# Side-chain swaps in a minibinder against an EthD domain-containing protein

The target is an EthD domain-containing protein from Eurotiomycetes.

Target sequence: MVYRAVVMYPNEPDTTFDEAYYKEHHMALVEQIWGKYGIKGWSIQKYTNAMDGSPSKYLIACTLEWESAESLQNAVKDPETPKIFEDIPKFTNKQPITLAGDSI

Starting binder: SREAEKLVNKVFDFLEKHIGGDKEFMKKLKALRKKYKKLLKKYGHDPKKLHEAEREILHELYKLVWQSVDDPEAAQFVQNALALFGKLALAAQ

In silico complex, binder last:
């Protein structure tokens, strides 16, 4: 079973998001710090609209797949992990929402 | 950086109010706040060293929360504070 964390960035009228930096630099930093803790993979989804045609409430979501909940817990406790959160303003002006859970 | 000092103090104040009932956590938090006050006094006149001290304290606050308590709201507050600190550092460039 894979344990998934989803990091979601709000889509608001003033949202800015540098997709190239996120994909190339931020995710490289994530791999550098967290790669040793059992990341199985990650994917990035961009949303343009909700199914009803309105603007999506979230612009970007990243799903990180972990070997276990313990793998994620060990990763977030790494002394270098604060650098990942400090990097956020380099690609977006919004605070993300993070959810984590088991597959069902 | 007065904004960064306000941010660091806001994190301490939040954690004290939010987790103040945990005696072991509060002991560690008070020790860390004393360390911060000493660093402010030592480096208050040197903007670069003060920035490094503020960053160090925020990193230690993150570590304290994730290693000492199981409190998602506190963890999220410190995570958001780290992002805000990064934003203040960019604005100072």
């Amino acid at each position: 079973m894979v344990y998934r964390a989803v990091v979601m960035y709000p889509n608001e009228p003033d949202t800015t998001f540098d997709e190239a930096y996120y994909k190339e630099h931020h995710m490289a930093l994530v791999e550098q710090i967290w790669g040793k803790y059992g990341i199985k993979g990650w994917s990035i989804q961009k949303y343009t609209n909700a199914m009803d045609g309105s603007p999506s409430k979230y612009l970007i979501a990243c799903t990180l797949e972990w070997e276990s909940a313990e793998s994620l817990q060990n990763a977030v406790k790494d002394p270098e992990t604060p650098k990942i959160f400090e990097d956020i303003p380099k690609f977006t002006n919004k605070q993300p929402i993070t959810l984590a859970g088991d597959s069902i | 950086s007065r904004e960064a000092e306000k941010l660091v103090n806001k994190v301490f104040d939040f954690l004290e109010k939010h987790i103040g009932g945990d005696k072991e956590f509060m002991k560690k938090l008070k020790a860390l706040r004393k360390k911060y006050k000493k660093l402010l006094k030592k480096y208050g006149h040197d903007p670069k060293k003060l920035h490094e001290a503020e960053r160090e304290i925020l990193h230690e606050l993150y570590k304290l929360v994730w290693q000492s308590v199981d409190d998602p709201e506190a963890a999220q507050f410190v995570q958001n504070a780290l992002a805000l600190f990064g934003k203040l550092a960019l604005a100072a460039q």

Every structure and outcome here reflects a computational view of the interface, not a laboratory measurement.

## 1. Y62→E + K87→I

Against the starting design, the first lead, Y62→E + K87→I is predicted to be very damaging. The binder's Y62 hydrogen-bonds to the backbone of target V76 and packs against V76, T81, P82 and F85, while its K87 rests on target P89. The variant cannot be placed reliably. A charged glutamate probably suits the tyrosine's largely nonpolar patch poorly, though either swap could be responsible.

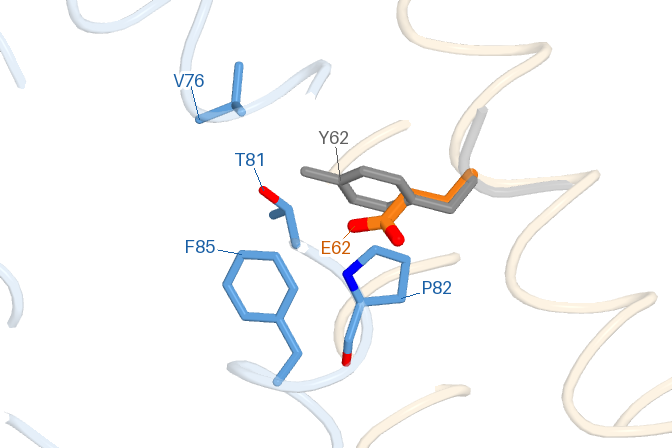
Y62→E overlaid on the lead's pose, with the old side chain gray, the new one orange and target V76, T81, P82 and F85 blue. In every panel, a dashed line is a polar contact in that particular model; the text counts only contacts that most of the models share.

## 2. L82→F + L90→F

With L82→F + L90→F, the modelled interaction gets much weaker. Both leucines sit on binder helix 4, where L82 meets target P82, F85 and E86, and L90 meets target P89 and K90. No dependable pose emerges. Phenylalanine is also hydrophobic, so size or shape may be the problem at one or both sites.

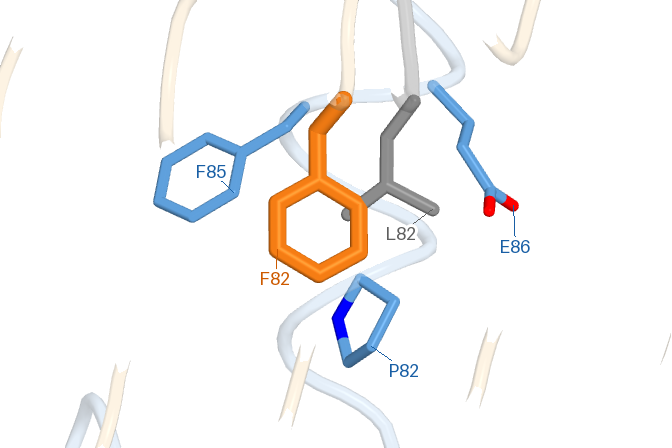
L82→F beside target P82, F85 and E86.

## 3. L82→N + F85→Y

The L82→N + F85→Y variant ranks far lower. The binder's F85 only grazes target E86, whereas its L82 is firmly packed in the interface. Replacing that leucine with a polar amide seems the likelier cause, but the new pose is too uncertain to tell.

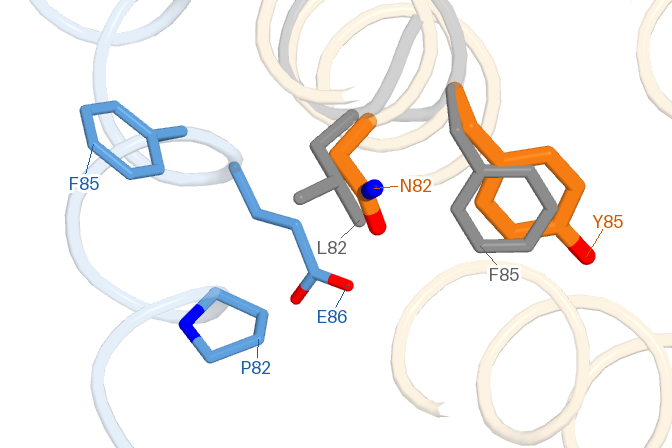
L82→N + F85→Y superimposed on the lead's pose, with target P82, F85 and E86.

## 4. H59→N

H59→N is computed to be unfavorable. From binder helix 3, histidine touches target P82 and E86 and hydrogen-bonds to the latter. Asparagine keeps only the P82 contact. It can donate hydrogen bonds too, but is probably too short to reach the glutamate.

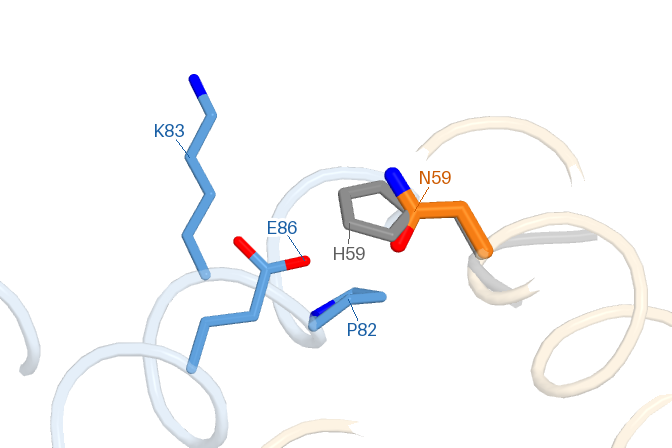
H59→N near target P82, K83 and E86.

## 5. Y62→F

Y62→F is predicted to destabilize the complex. The ring still lies against target T81, P82 and F85, but removing the hydroxyl costs both the hydrogen bond and the packing with V76. Binder H59 and L82 also lose their packing against target E86. Binder Q67 gains packing and a backbone hydrogen bond at target K77, apparently too little to compensate.

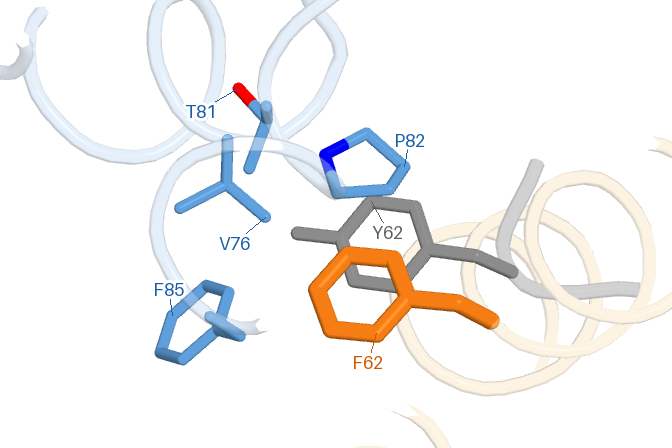
Y62→F among target V76, T81, P82 and F85.

## 6. R55→K + L90→E

Combining R55→K + L90→E is computed to be highly unfavorable. In the current lead, R55 forms a salt bridge with target E86, and L90 covers target P89 and K90. Lysine preserves the positive charge, so a carboxylate beside the nonpolar proline may be the greater disturbance. Without a trustworthy pose, that remains a guess.

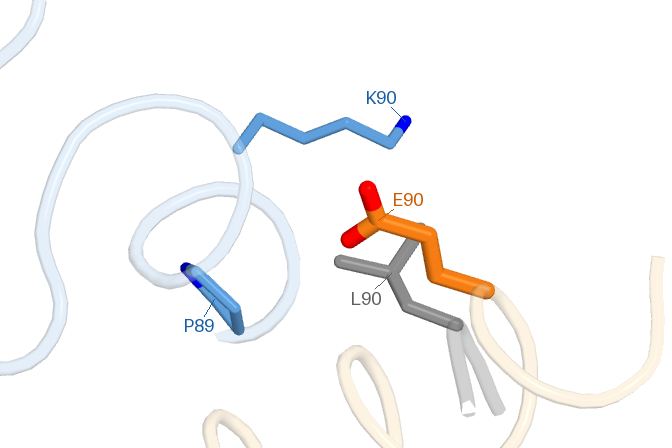
L90→E next to target P89 and K90.

## 7. Y62→L + L82→I

The modelled interaction weakens sharply with Y62→L + L82→I. Both original residues contact target P82 and F85, and the variant has no clear placement. Leucine lacks tyrosine's ring and hydroxyl, and isoleucine branches closer to the backbone than leucine, so either could spoil the fit on this shared patch.

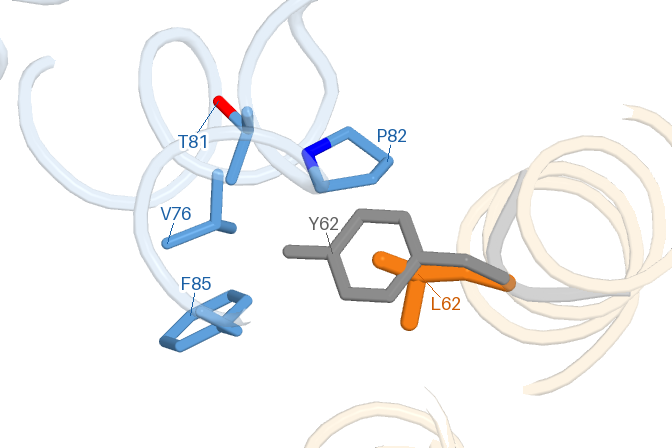
Y62→L laid over the lead's pose, with target V76, T81, P82 and F85.

## 8. L82→H

L82→H alone is predicted to be severely damaging. Leucine's packing against target P82, F85 and E86 gives way to an uncertain pose. Histidine is flatter and more polar, and the result suggests a need for leucine's nonpolar shape, consistent with all three paired swaps at this position.

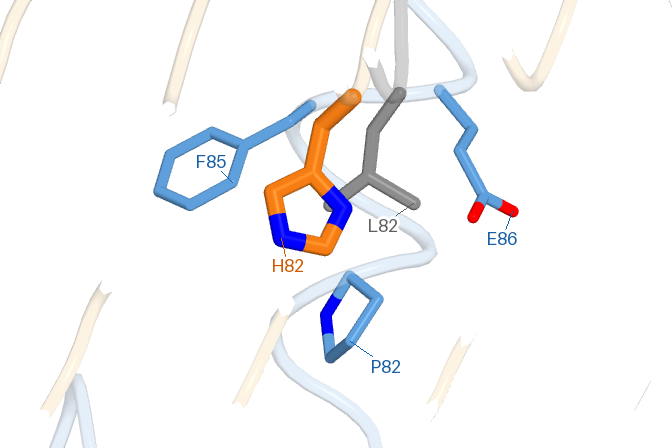
L82→H alongside target P82, F85 and E86.

## 9. R55→W + N80→P

R55→W + N80→P is predicted to destabilize the complex greatly. Tryptophan cannot reproduce arginine's salt bridge to target E86. Proline may distort binder helix 4, where N80 touches target Q95 and makes a backbone hydrogen bond to it. The pose is unreliable, and the two effects cannot be separated.

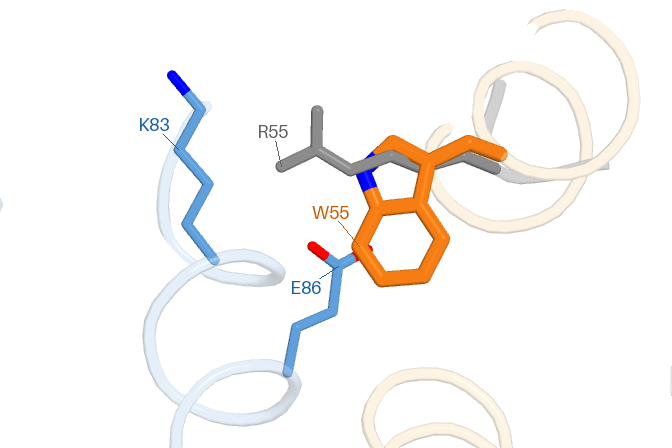
R55→W overlaid on the lead's pose, near target K83 and E86.

## 10. Q67→I

Q67→I is predicted to be tolerated, ranking about level with the current lead. Glutamine on binder helix 3 only brushes target K77, while isoleucine packs against it. The added contact brings no clear benefit, and the swap is not kept.

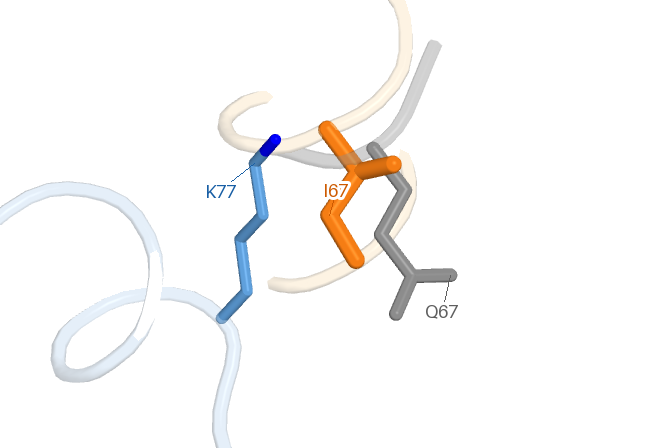
Q67→I beside target K77.

## 11. R55→A + N80→Y

The R55→A + N80→Y variant ranks lower. Tyrosine retains the packing and backbone hydrogen bond with target Q95, but alanine makes no lasting contact with the target. The missing salt bridge to target E86 is a plausible cause, although neither swap is tested alone.

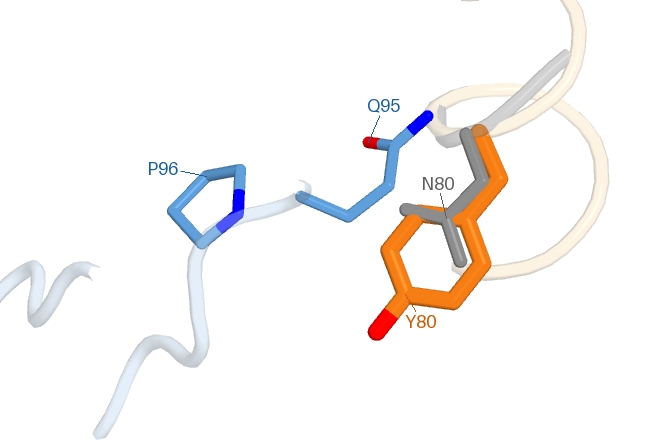
N80→Y with target Q95 and P96.

## 12. A83→F

With A83→F, the modelled interaction gets much stronger, and this variant becomes the current lead. Alanine on binder helix 4 scarcely reaches target F85, I88, P89 and Q95. Phenylalanine settles against I88, P89, K94 and Q95, where a target helix meets a loop. The ring seems to fill spare room and bury nonpolar surface, outweighing the packing that binder H59 and L82 lose at target E86.

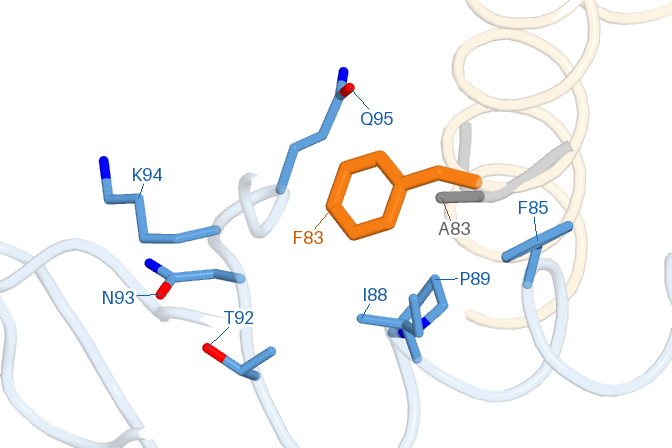
A83→F amid target F85, I88, P89, T92, N93, K94 and Q95.

## 13. W66→M + K87→R

Adding W66→M + K87→R is predicted to be advantageous, and both swaps join F83 in the current lead. Tryptophan contacts target V76 and K77, methionine only V76, and arginine leans on target P89 just as lysine does. Binder H59 and L82 regain their packing against target E86. Flexible methionine may let the helices settle better, but neither swap can be credited alone.

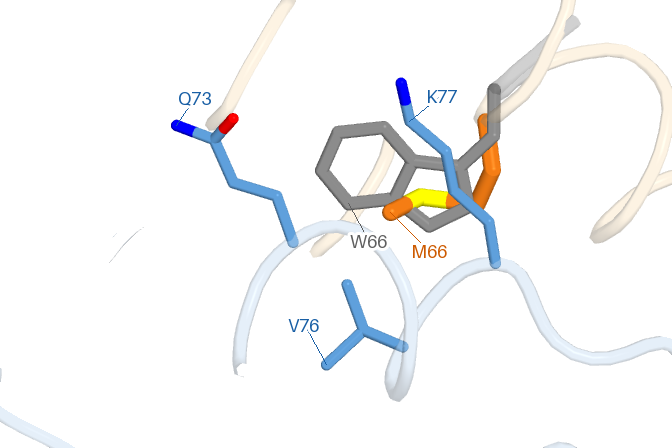
W66→M near target Q73, V76 and K77.

## 14. K63→T + R87→K

K63→T + R87→K ranks higher and becomes the current lead. Binder K63 has no consistent target contact, and threonine just skims target P79. The restored K87 stays on target P89. Binder M66 now reaches target K77, and binder Q67 hydrogen-bonds to that residue's backbone, while H59 and L82 again lose their packing against target E86. The benefit may be indirect, as the swapped residues' own contacts do not explain it.

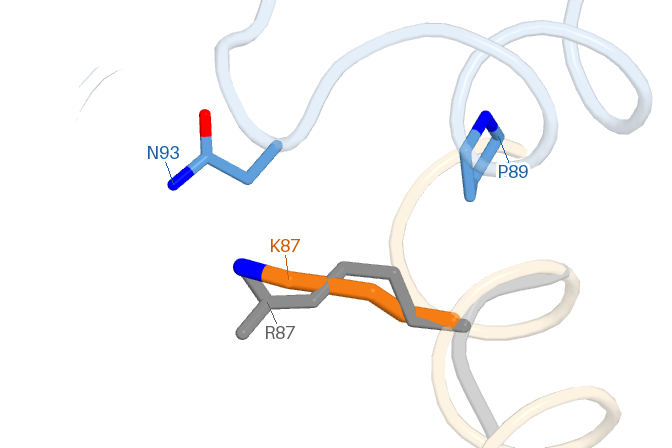
R87→K with target P89 and N93.

## 15. G86→L

G86→L is computed to be unfavorable and is not carried forward. Glycine on binder helix 4 lightly touches target E86 and P89. Leucine packs against target P89 and K90, and binder F83 gains a contact with target N93. These additions do not account for the decline, though crowding is a possibility.

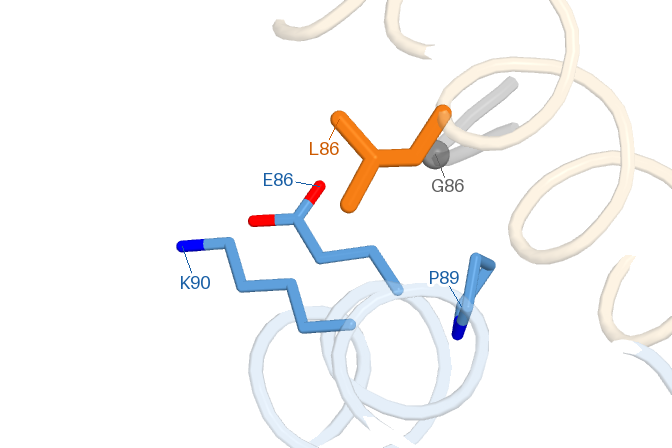
G86→L beside target E86, P89 and K90.

## 16. R55→E + F83→V

R55→E + F83→V is predicted to be tolerated, with little change in rank, so the current lead stands. Glutamate still touches target E86 but trades the salt bridge for neighboring like charges. Valine keeps target I88, P89 and Q95, loses K94 and gains F85, while binder H59 and L82 recover their packing against target E86. These nonpolar contacts may offset the expected repulsion, but the individual effects are unresolved.

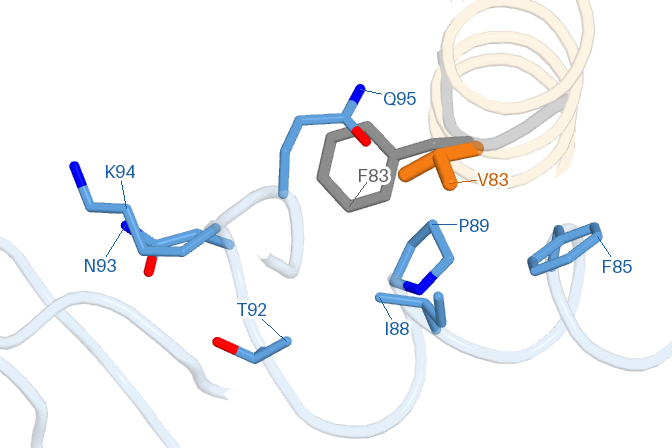
F83→V amid target F85, I88, P89, T92, N93, K94 and Q95.

## The final design and what the target wants

The best design overall is variant 14, which carries K63→T + W66→M + A83→F. It ranks far higher than the start, and its interface is predicted with confidence.

Final binder: SREAEKLVNKVFDFLEKHIGGDKEFMKKLKALRKKYKKLLKKYGHDPKKLHEAEREILHELYTLVMQSVDDPEAAQFVQNALFLFGKLALAAQ

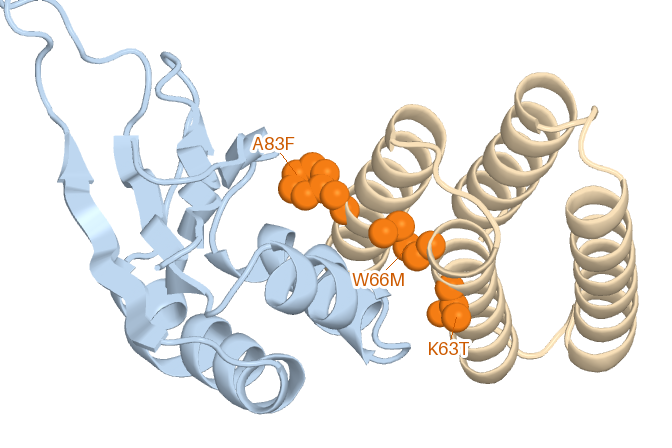
The whole final complex, with the target pale blue, the binder pale orange and the side chains that differ from the start as orange spheres.

The predictions favor a hydrophobic side chain larger than alanine at binder position 83, facing target I88, P89 and Q95. Phenylalanine gives the clearest gain, and valine is tolerated in one paired swap. Over target P82 and F85, they favor leucine at binder position 82 and tyrosine at 62, whose hydroxyl can reach the backbone of target V76.

At target E86, the preferred partners are the binder's hydrogen-bonding H59 and, less certainly, its positively charged R55. Binder K87 and L90 cover target P89, while M66 and Q67 engage target K77. The combination of M66 and T63 is favored, though their separate contributions are unknown.

The predictions argue against polar or aromatic replacements for binder L82, removing the hydroxyl of Y62, shortening H59 and putting leucine in place of G86. Proline at binder position 80 and replacements for L90 also warrant caution, although they appear only in paired swaps. Extra contact alone, as at binder positions 67 and 86, does not ensure a stronger modelled interaction.